A tryptophan on a strand, in a site rich in arginine and lysine, marks the surface examined here on the target, a DUF4258 domain-containing protein from Burkholderiaceae. The binder is a three-helix minibinder of 71 residues. All structures and binding outcomes described here are computed predictions, not measurements.

Target sequence: MATSKRTYPRPVGSIFVWSDTQASRWIRSSVVNKQAQLVFVEHAKERSTERKISQDEAHECICCGTTSNWEKGTNPESMRLKFSKTSRTEIIEVVVSLLDEDPSIYVVTMWARKPRGGR

Starting binder sequence: MTLDEAFDALLDTANDFDDSAETIREFRRLAAEVKRLAREVLADPGYYSDEKDAAQIDLRYAEEWERENPQ

Co-folded model of the target and the binder:
């Protein structure tokens, strides 16, 4: 469904009780409307450089991509979500992490791949 | 070989995948190496949680391919 300029309110309760739909709407709305800072951790900055994916492309992937894998992170106080956006030549995938009481959204890794099978 | 190097090699093989037996074997070897290296990162208390998140994601990638392409 089309992305929206409208603000989605933060879902009620801890991030651990959010559905994947609630999480994706909140993260996307927060990034699109600049209500949360998108923070690239050191590993993600290294991946951005090595894999030639600009921070603007990662931002666009979060704003306009599809989502999967809403799940606990390795930090037991965190959740993470993967965004995927197809471009003309590649699929960009970006994973972000949330902490319950931290207003920032952390980009933890990213990569690009070609569509399999030449579609 | 580091985890990042193994994962980049796995991605390169996936991007050039031609369904040949040699390419499938190469992918399987690299997927196994990614899994081993990612588990080493996950088990090592010297890595930060974001590095472990990245390792777990690399591990998932290799596992998902193997599940979709059993021997």

In the starting model, helix 1 of the binder rests F7 against target R51 and L11 against the tryptophan, target W111, while its D4 and D8 form salt bridges with target R47 and R51. Helix 3 sets I57 among target R80, V95, T109 and W111, and makes polar contacts through D53, Q56 and R60. Each candidate is compared with the parent sequence, the best design up to that point, and mutations always refer to the binder.

D4E is likely, relative to the parent sequence, to be neutral for predicted binding. The helix 1 aspartate forms a salt bridge with target R47 but lies near the like charge of target E50. Glutamate has neither interaction and simply leans on R47, so a lost attraction may cancel a relieved repulsion. D4 is retained.

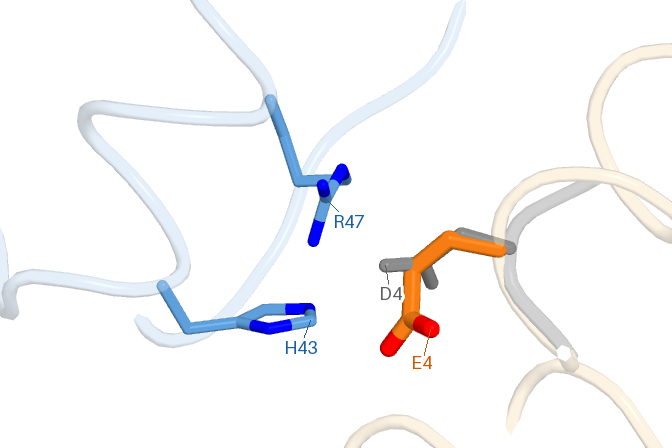
D4E beside target H43 and R47, with the old side chain in gray, the new one in orange and target residues in blue. The close-ups each come from a single predicted structure, whose polar contacts are dashed; a bond that most other predictions lack is treated as absent in the text.

Swap in Q56R and the binder is predicted to bind much like the parent sequence. On helix 3, glutamine touches target T74 and R80 and hydrogen-bonds to the latter. Arginine hydrogen-bonds to T74 instead and brings a positive charge near R80, while binder S49 loses its backbone hydrogen bond to T74. These and other nearby shifts appear to balance, and Q56 stays.

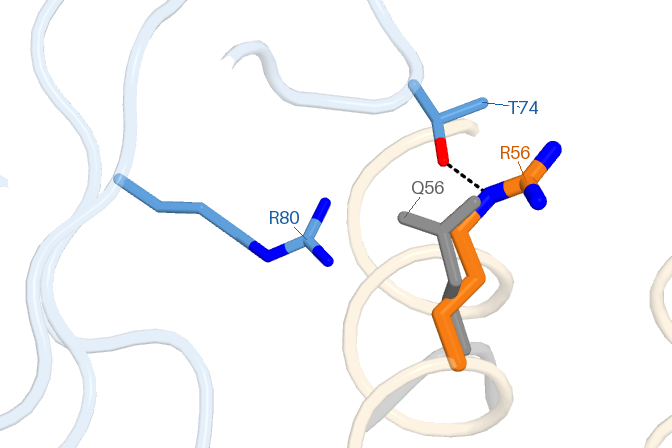
Q56R with target T74 and R80.

What A14E does to predicted binding is improve it. The helix 1 alanine has no lasting contact with the target, and glutamate only grazes target R113 and R116. Elsewhere, binder F7 and Y61 settle against target W111, and binder D4 against target R47. The benefit may come from an acid facing a basic patch, from the closer fit, or from both. A14E joins the parent sequence.

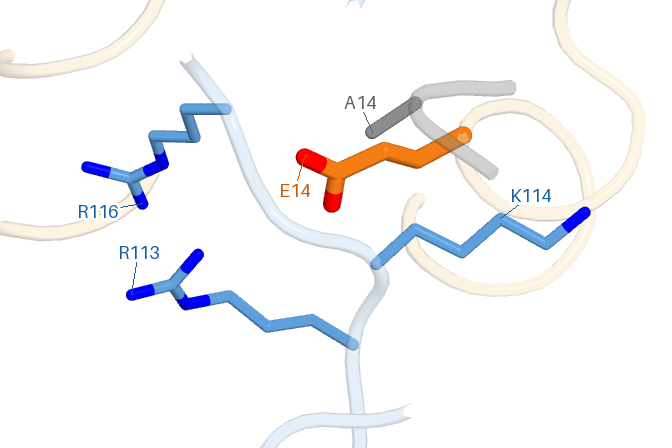
A14E with target R113, K114 and R116.

E68S is expected to be neutral for binding the target. The glutamate, late in helix 3, only brushes target R116, so little seems to be given up when serine makes no persistent contact. A salt bridge appears between binder D19 and target R119 without net benefit, and the mutation is not kept.

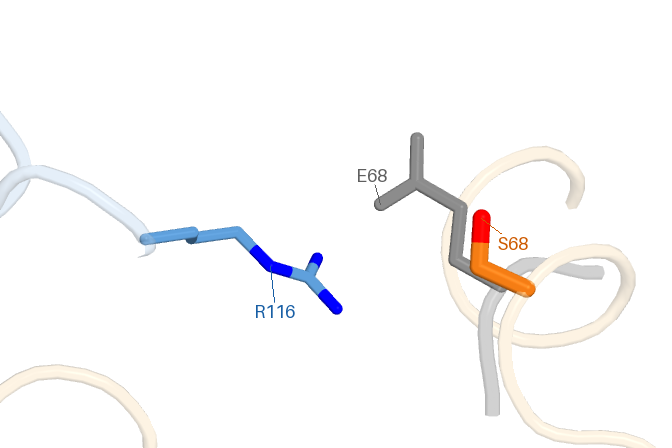
E68S with target R116.

With F7W swapped in, the design ends up a weaker binder in the prediction. Phenylalanine on helix 1 contacts both R51 and W111 of the target, whereas tryptophan keeps only W111. Binder I57 also parts from target T109, and binder Y61 from W111, suggesting that the larger ring disturbs the seating of helix 3. F7 is retained.

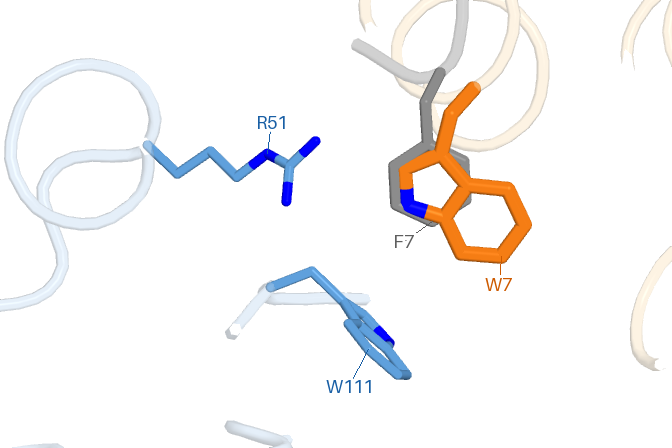
F7W with target R51 and W111.

The predicted effect of F7M is to reduce binding sharply. Methionine gives up the contact with target W111 and scarcely reaches target R51. Taken with the tryptophan result, this suggests that the position needs a flat ring of about phenylalanine's size, which a flexible chain replaces poorly. The parent sequence is unchanged.

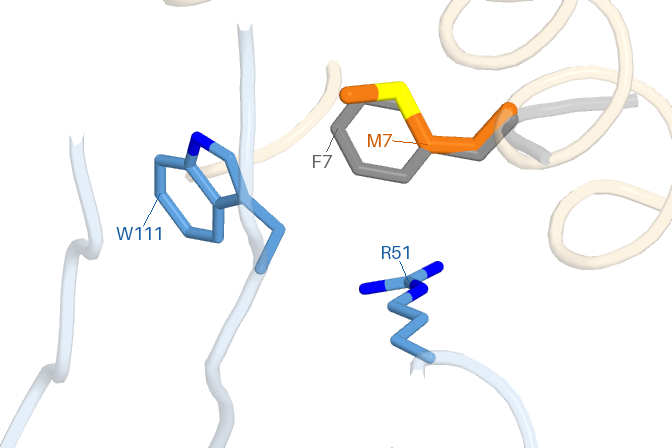
F7M with target R51 and W111.

L11W is predicted to be strongly detrimental to binding. Leucine on helix 1 lies against target W111, while tryptophan instead contacts target A112 and R113 and hydrogen-bonds to the A112 backbone. Binder D58 gains a salt bridge with target R47, but binder D4, I57 and Y61 lose their packing with target R47, R80 and R113, respectively. The bulky ring probably cannot fit where leucine does, and L11 stays.

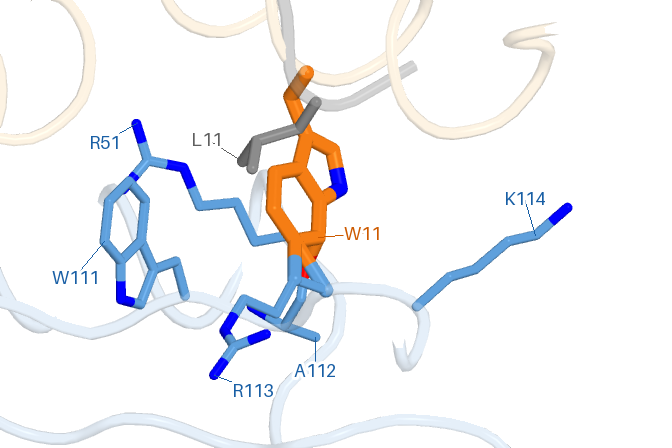
L11W with target R51, W111, A112, R113 and K114.

Swap in Q56E and modelled binding stays about level with the parent sequence. Glutamate preserves the contact with target T74 and turns the hydrogen bond to target R80 into a salt bridge. Since neither charge at this position makes a clear difference, it appears tolerant of long polar side chains. Glutamine is kept.

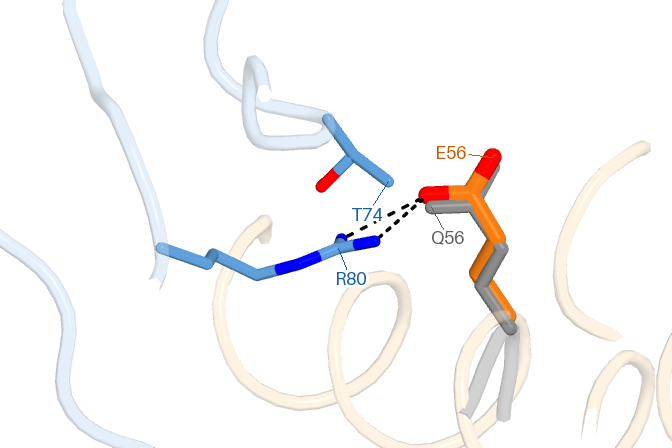
Q56E with target T74 and R80.

What R60E does to computed binding is reduce it greatly. The helix 3 arginine pairs with target E71 while sitting near the like charge of target R80, and glutamate reverses this, pairing with R80 and lying near E71. Binder S49, K52 and D53 also lose contacts with target T74. The exchange is apparently unequal, perhaps because the bridge to E71 helps hold that target loop against the binder. R60 is retained.

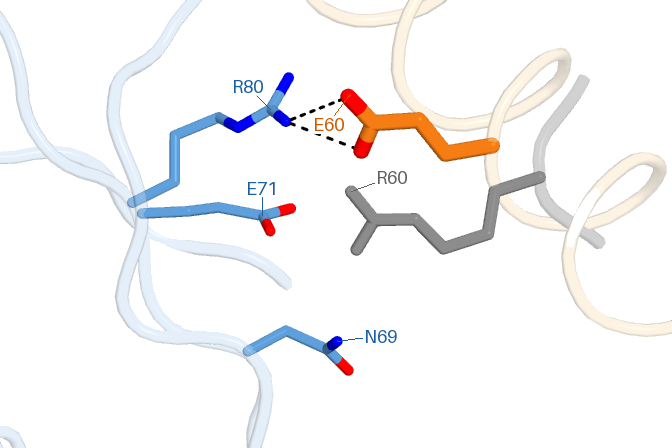
R60E with target N69, E71 and R80.

A54R is expected to be beneficial for binding the target. Alanine on helix 3 already touches target H43, and arginine keeps that contact while adding a hydrogen bond to it. Binder E64 gains a hydrogen bond to target N69 and a salt bridge with target K82, and binder D53 now bonds to target T74 through its own backbone. These polar gains plausibly outweigh the lost packing of binder D4 with target R47 and binder D50 with target V41. The parent sequence becomes A14E+A54R.

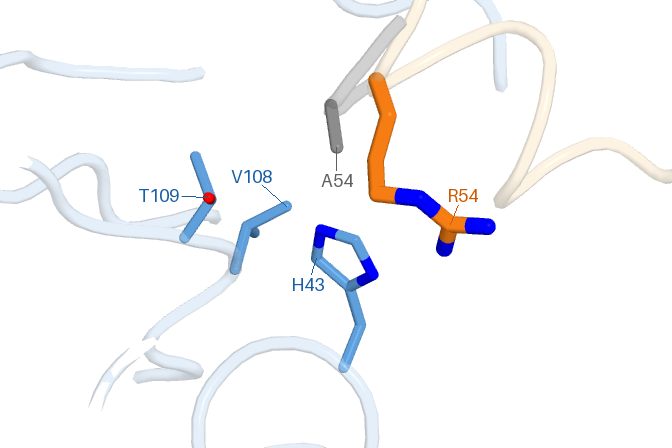
A54R with target H43, V108 and T109.

Introduce D8Y and the result is a weaker predicted binder. The helix 1 aspartate forms a salt bridge with target R51 despite the nearby acid of target E50. Tyrosine lies against E50, removing both the repulsion and the bridge, and binder N15 and E64 lose hydrogen bonds to target K114 and N69. The contacts gained elsewhere seem insufficient to compensate, and D8 stays.

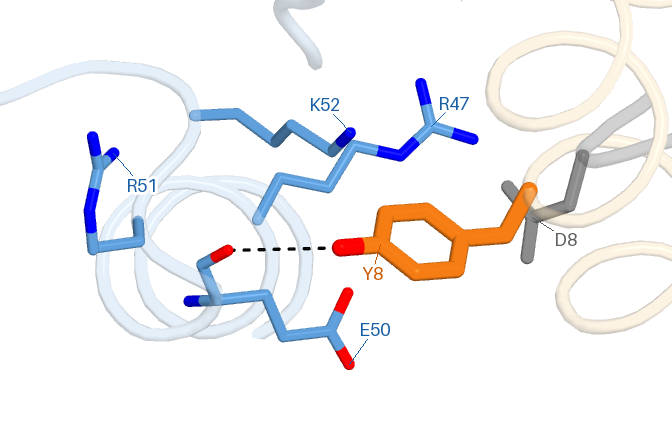
D8Y with target R47, E50, R51 and K52.

The effect of F27L on predicted binding is a large improvement. The position is on helix 2, and neither side chain makes sustained contact with the target. Elsewhere, binder N15 meets target R113 and the backbone of binder F17 hydrogen-bonds to target K114, while binder Q56 leaves target T74 and binder E64 loses target N69 and nears the acidic target E93. A smaller side chain may let the binder's helices settle differently, but the contacts do not explain the size of the gain. F27L is carried forward.

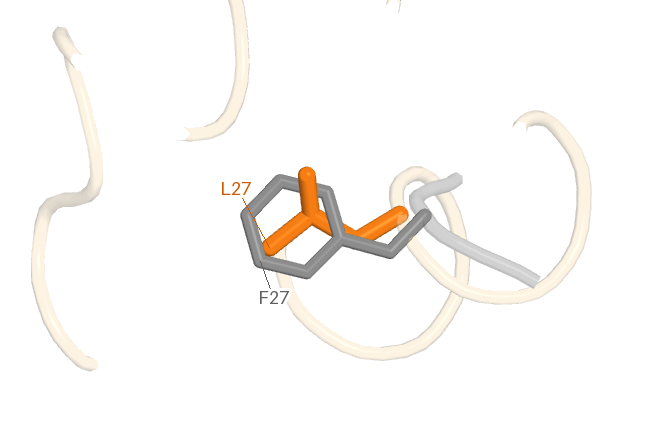
F27L, with no target residue close enough to be drawn.

E14D is likely, in the prediction, to be detrimental to binding. In the current parent sequence, E14 forms a salt bridge with target R116, and aspartate does too. However, the backbone hydrogen bond from binder F17 to target K114 disappears, while binder E64 regains target N69. The shorter acid may reach R116 only at some cost to the adjoining binder loop. E14 is retained.

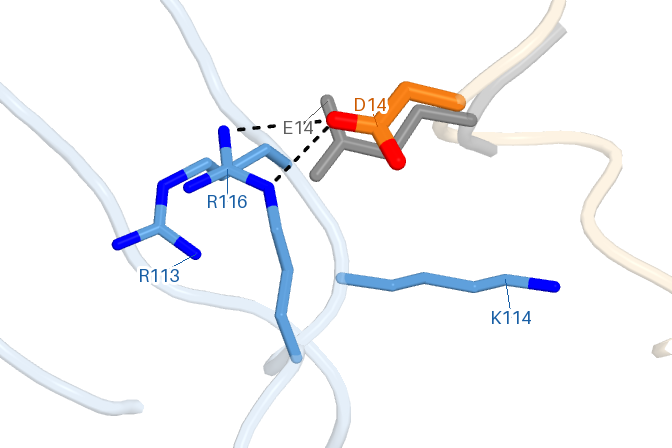
E14D with target R113, K114 and R116.

Swap in W65E and the binder is expected to end up weaker. Tryptophan on helix 3 lies against target R116, whereas glutamate forms salt bridges with target R116 and R119. Binder E14 also pairs with R119, but binder N15 loses target R113 and binder F17 loses its bond to target K114. An aromatic face against arginine may be worth more here than extra charge pairs, and W65 stays.

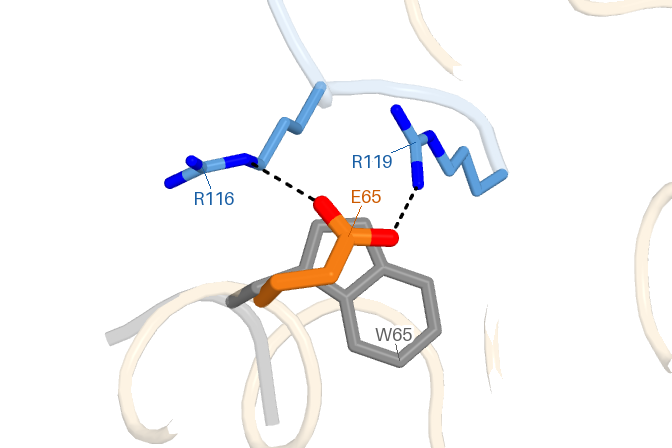
W65E with target R116 and R119.

What I57E does to predicted binding is reduce it severely. Isoleucine on helix 3 nestles among target R80, V95, T109 and W111. The glutamate candidate cannot be placed reliably on the target, so its contacts are unknown. The cost of burying a charge against this largely nonpolar patch is a plausible cause, and I57 is retained.

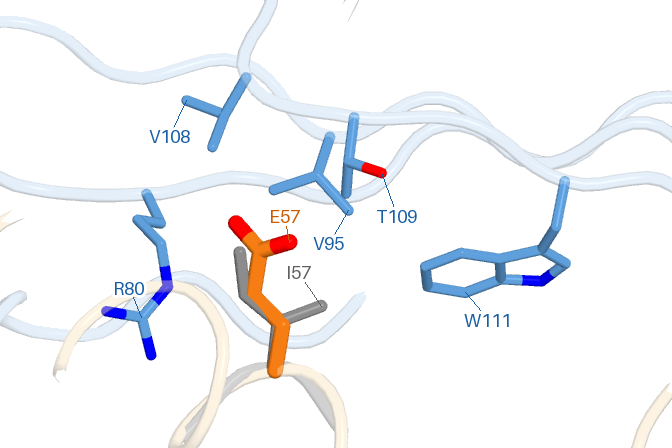
I57E laid onto the pose of the parent sequence, with target R80, V95, V108, T109 and W111.

L42V is predicted to be neutral for binding. The helix 2 leucine makes only glancing contact with target T74, and the shorter valine has no regular partner. Binder D53 shifts its packing from target R80 toward target G73 and T74, with no evident net effect. The mutation is not kept.

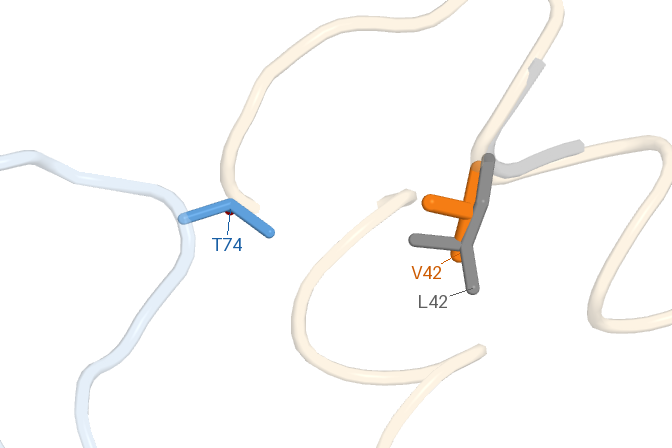
L42V with target T74.

The best design overall is A14E+F27L+A54R. It is predicted to bind far better than the starting sequence, and its interface is modelled with confidence.

Final binder sequence: MTLDEAFDALLDTENDFDDSAETIRELRRLAAEVKRLAREVLADPGYYSDEKDRAQIDLRYAEEWERENPQ

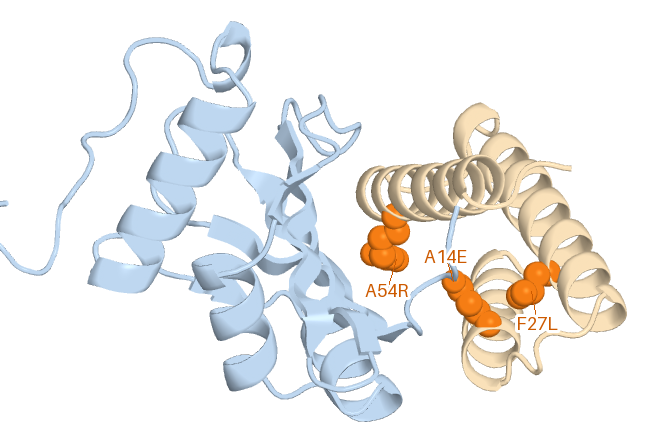
The whole final complex, with the target in pale blue, the binder in pale orange and the side chains of A14E+F27L+A54R as orange spheres.

For this target, the predictions favor a closely fitted nonpolar center around target W111: phenylalanine at binder position 7, leucine at 11 and isoleucine at 57, with binder Y61 alongside. Around that center they favor matched polar groups, namely an acid at 8 for target R51, glutamate rather than aspartate at 14 for target R116, arginine at 54 for target H43 and arginine at 60 for target E71. They also prefer tryptophan to glutamate at 65, against target R116, and leucine to phenylalanine at 27, away from the interface. Binder positions 4, 42, 56 and 68 tolerate the mutations tried. The changes to avoid, by the same predictions, are added bulk at 7 or 11, loss of the ring at 7, a buried acid at 57, and acids at 60 or 65, where even new salt bridges to this basic site accompany weaker modelled binding.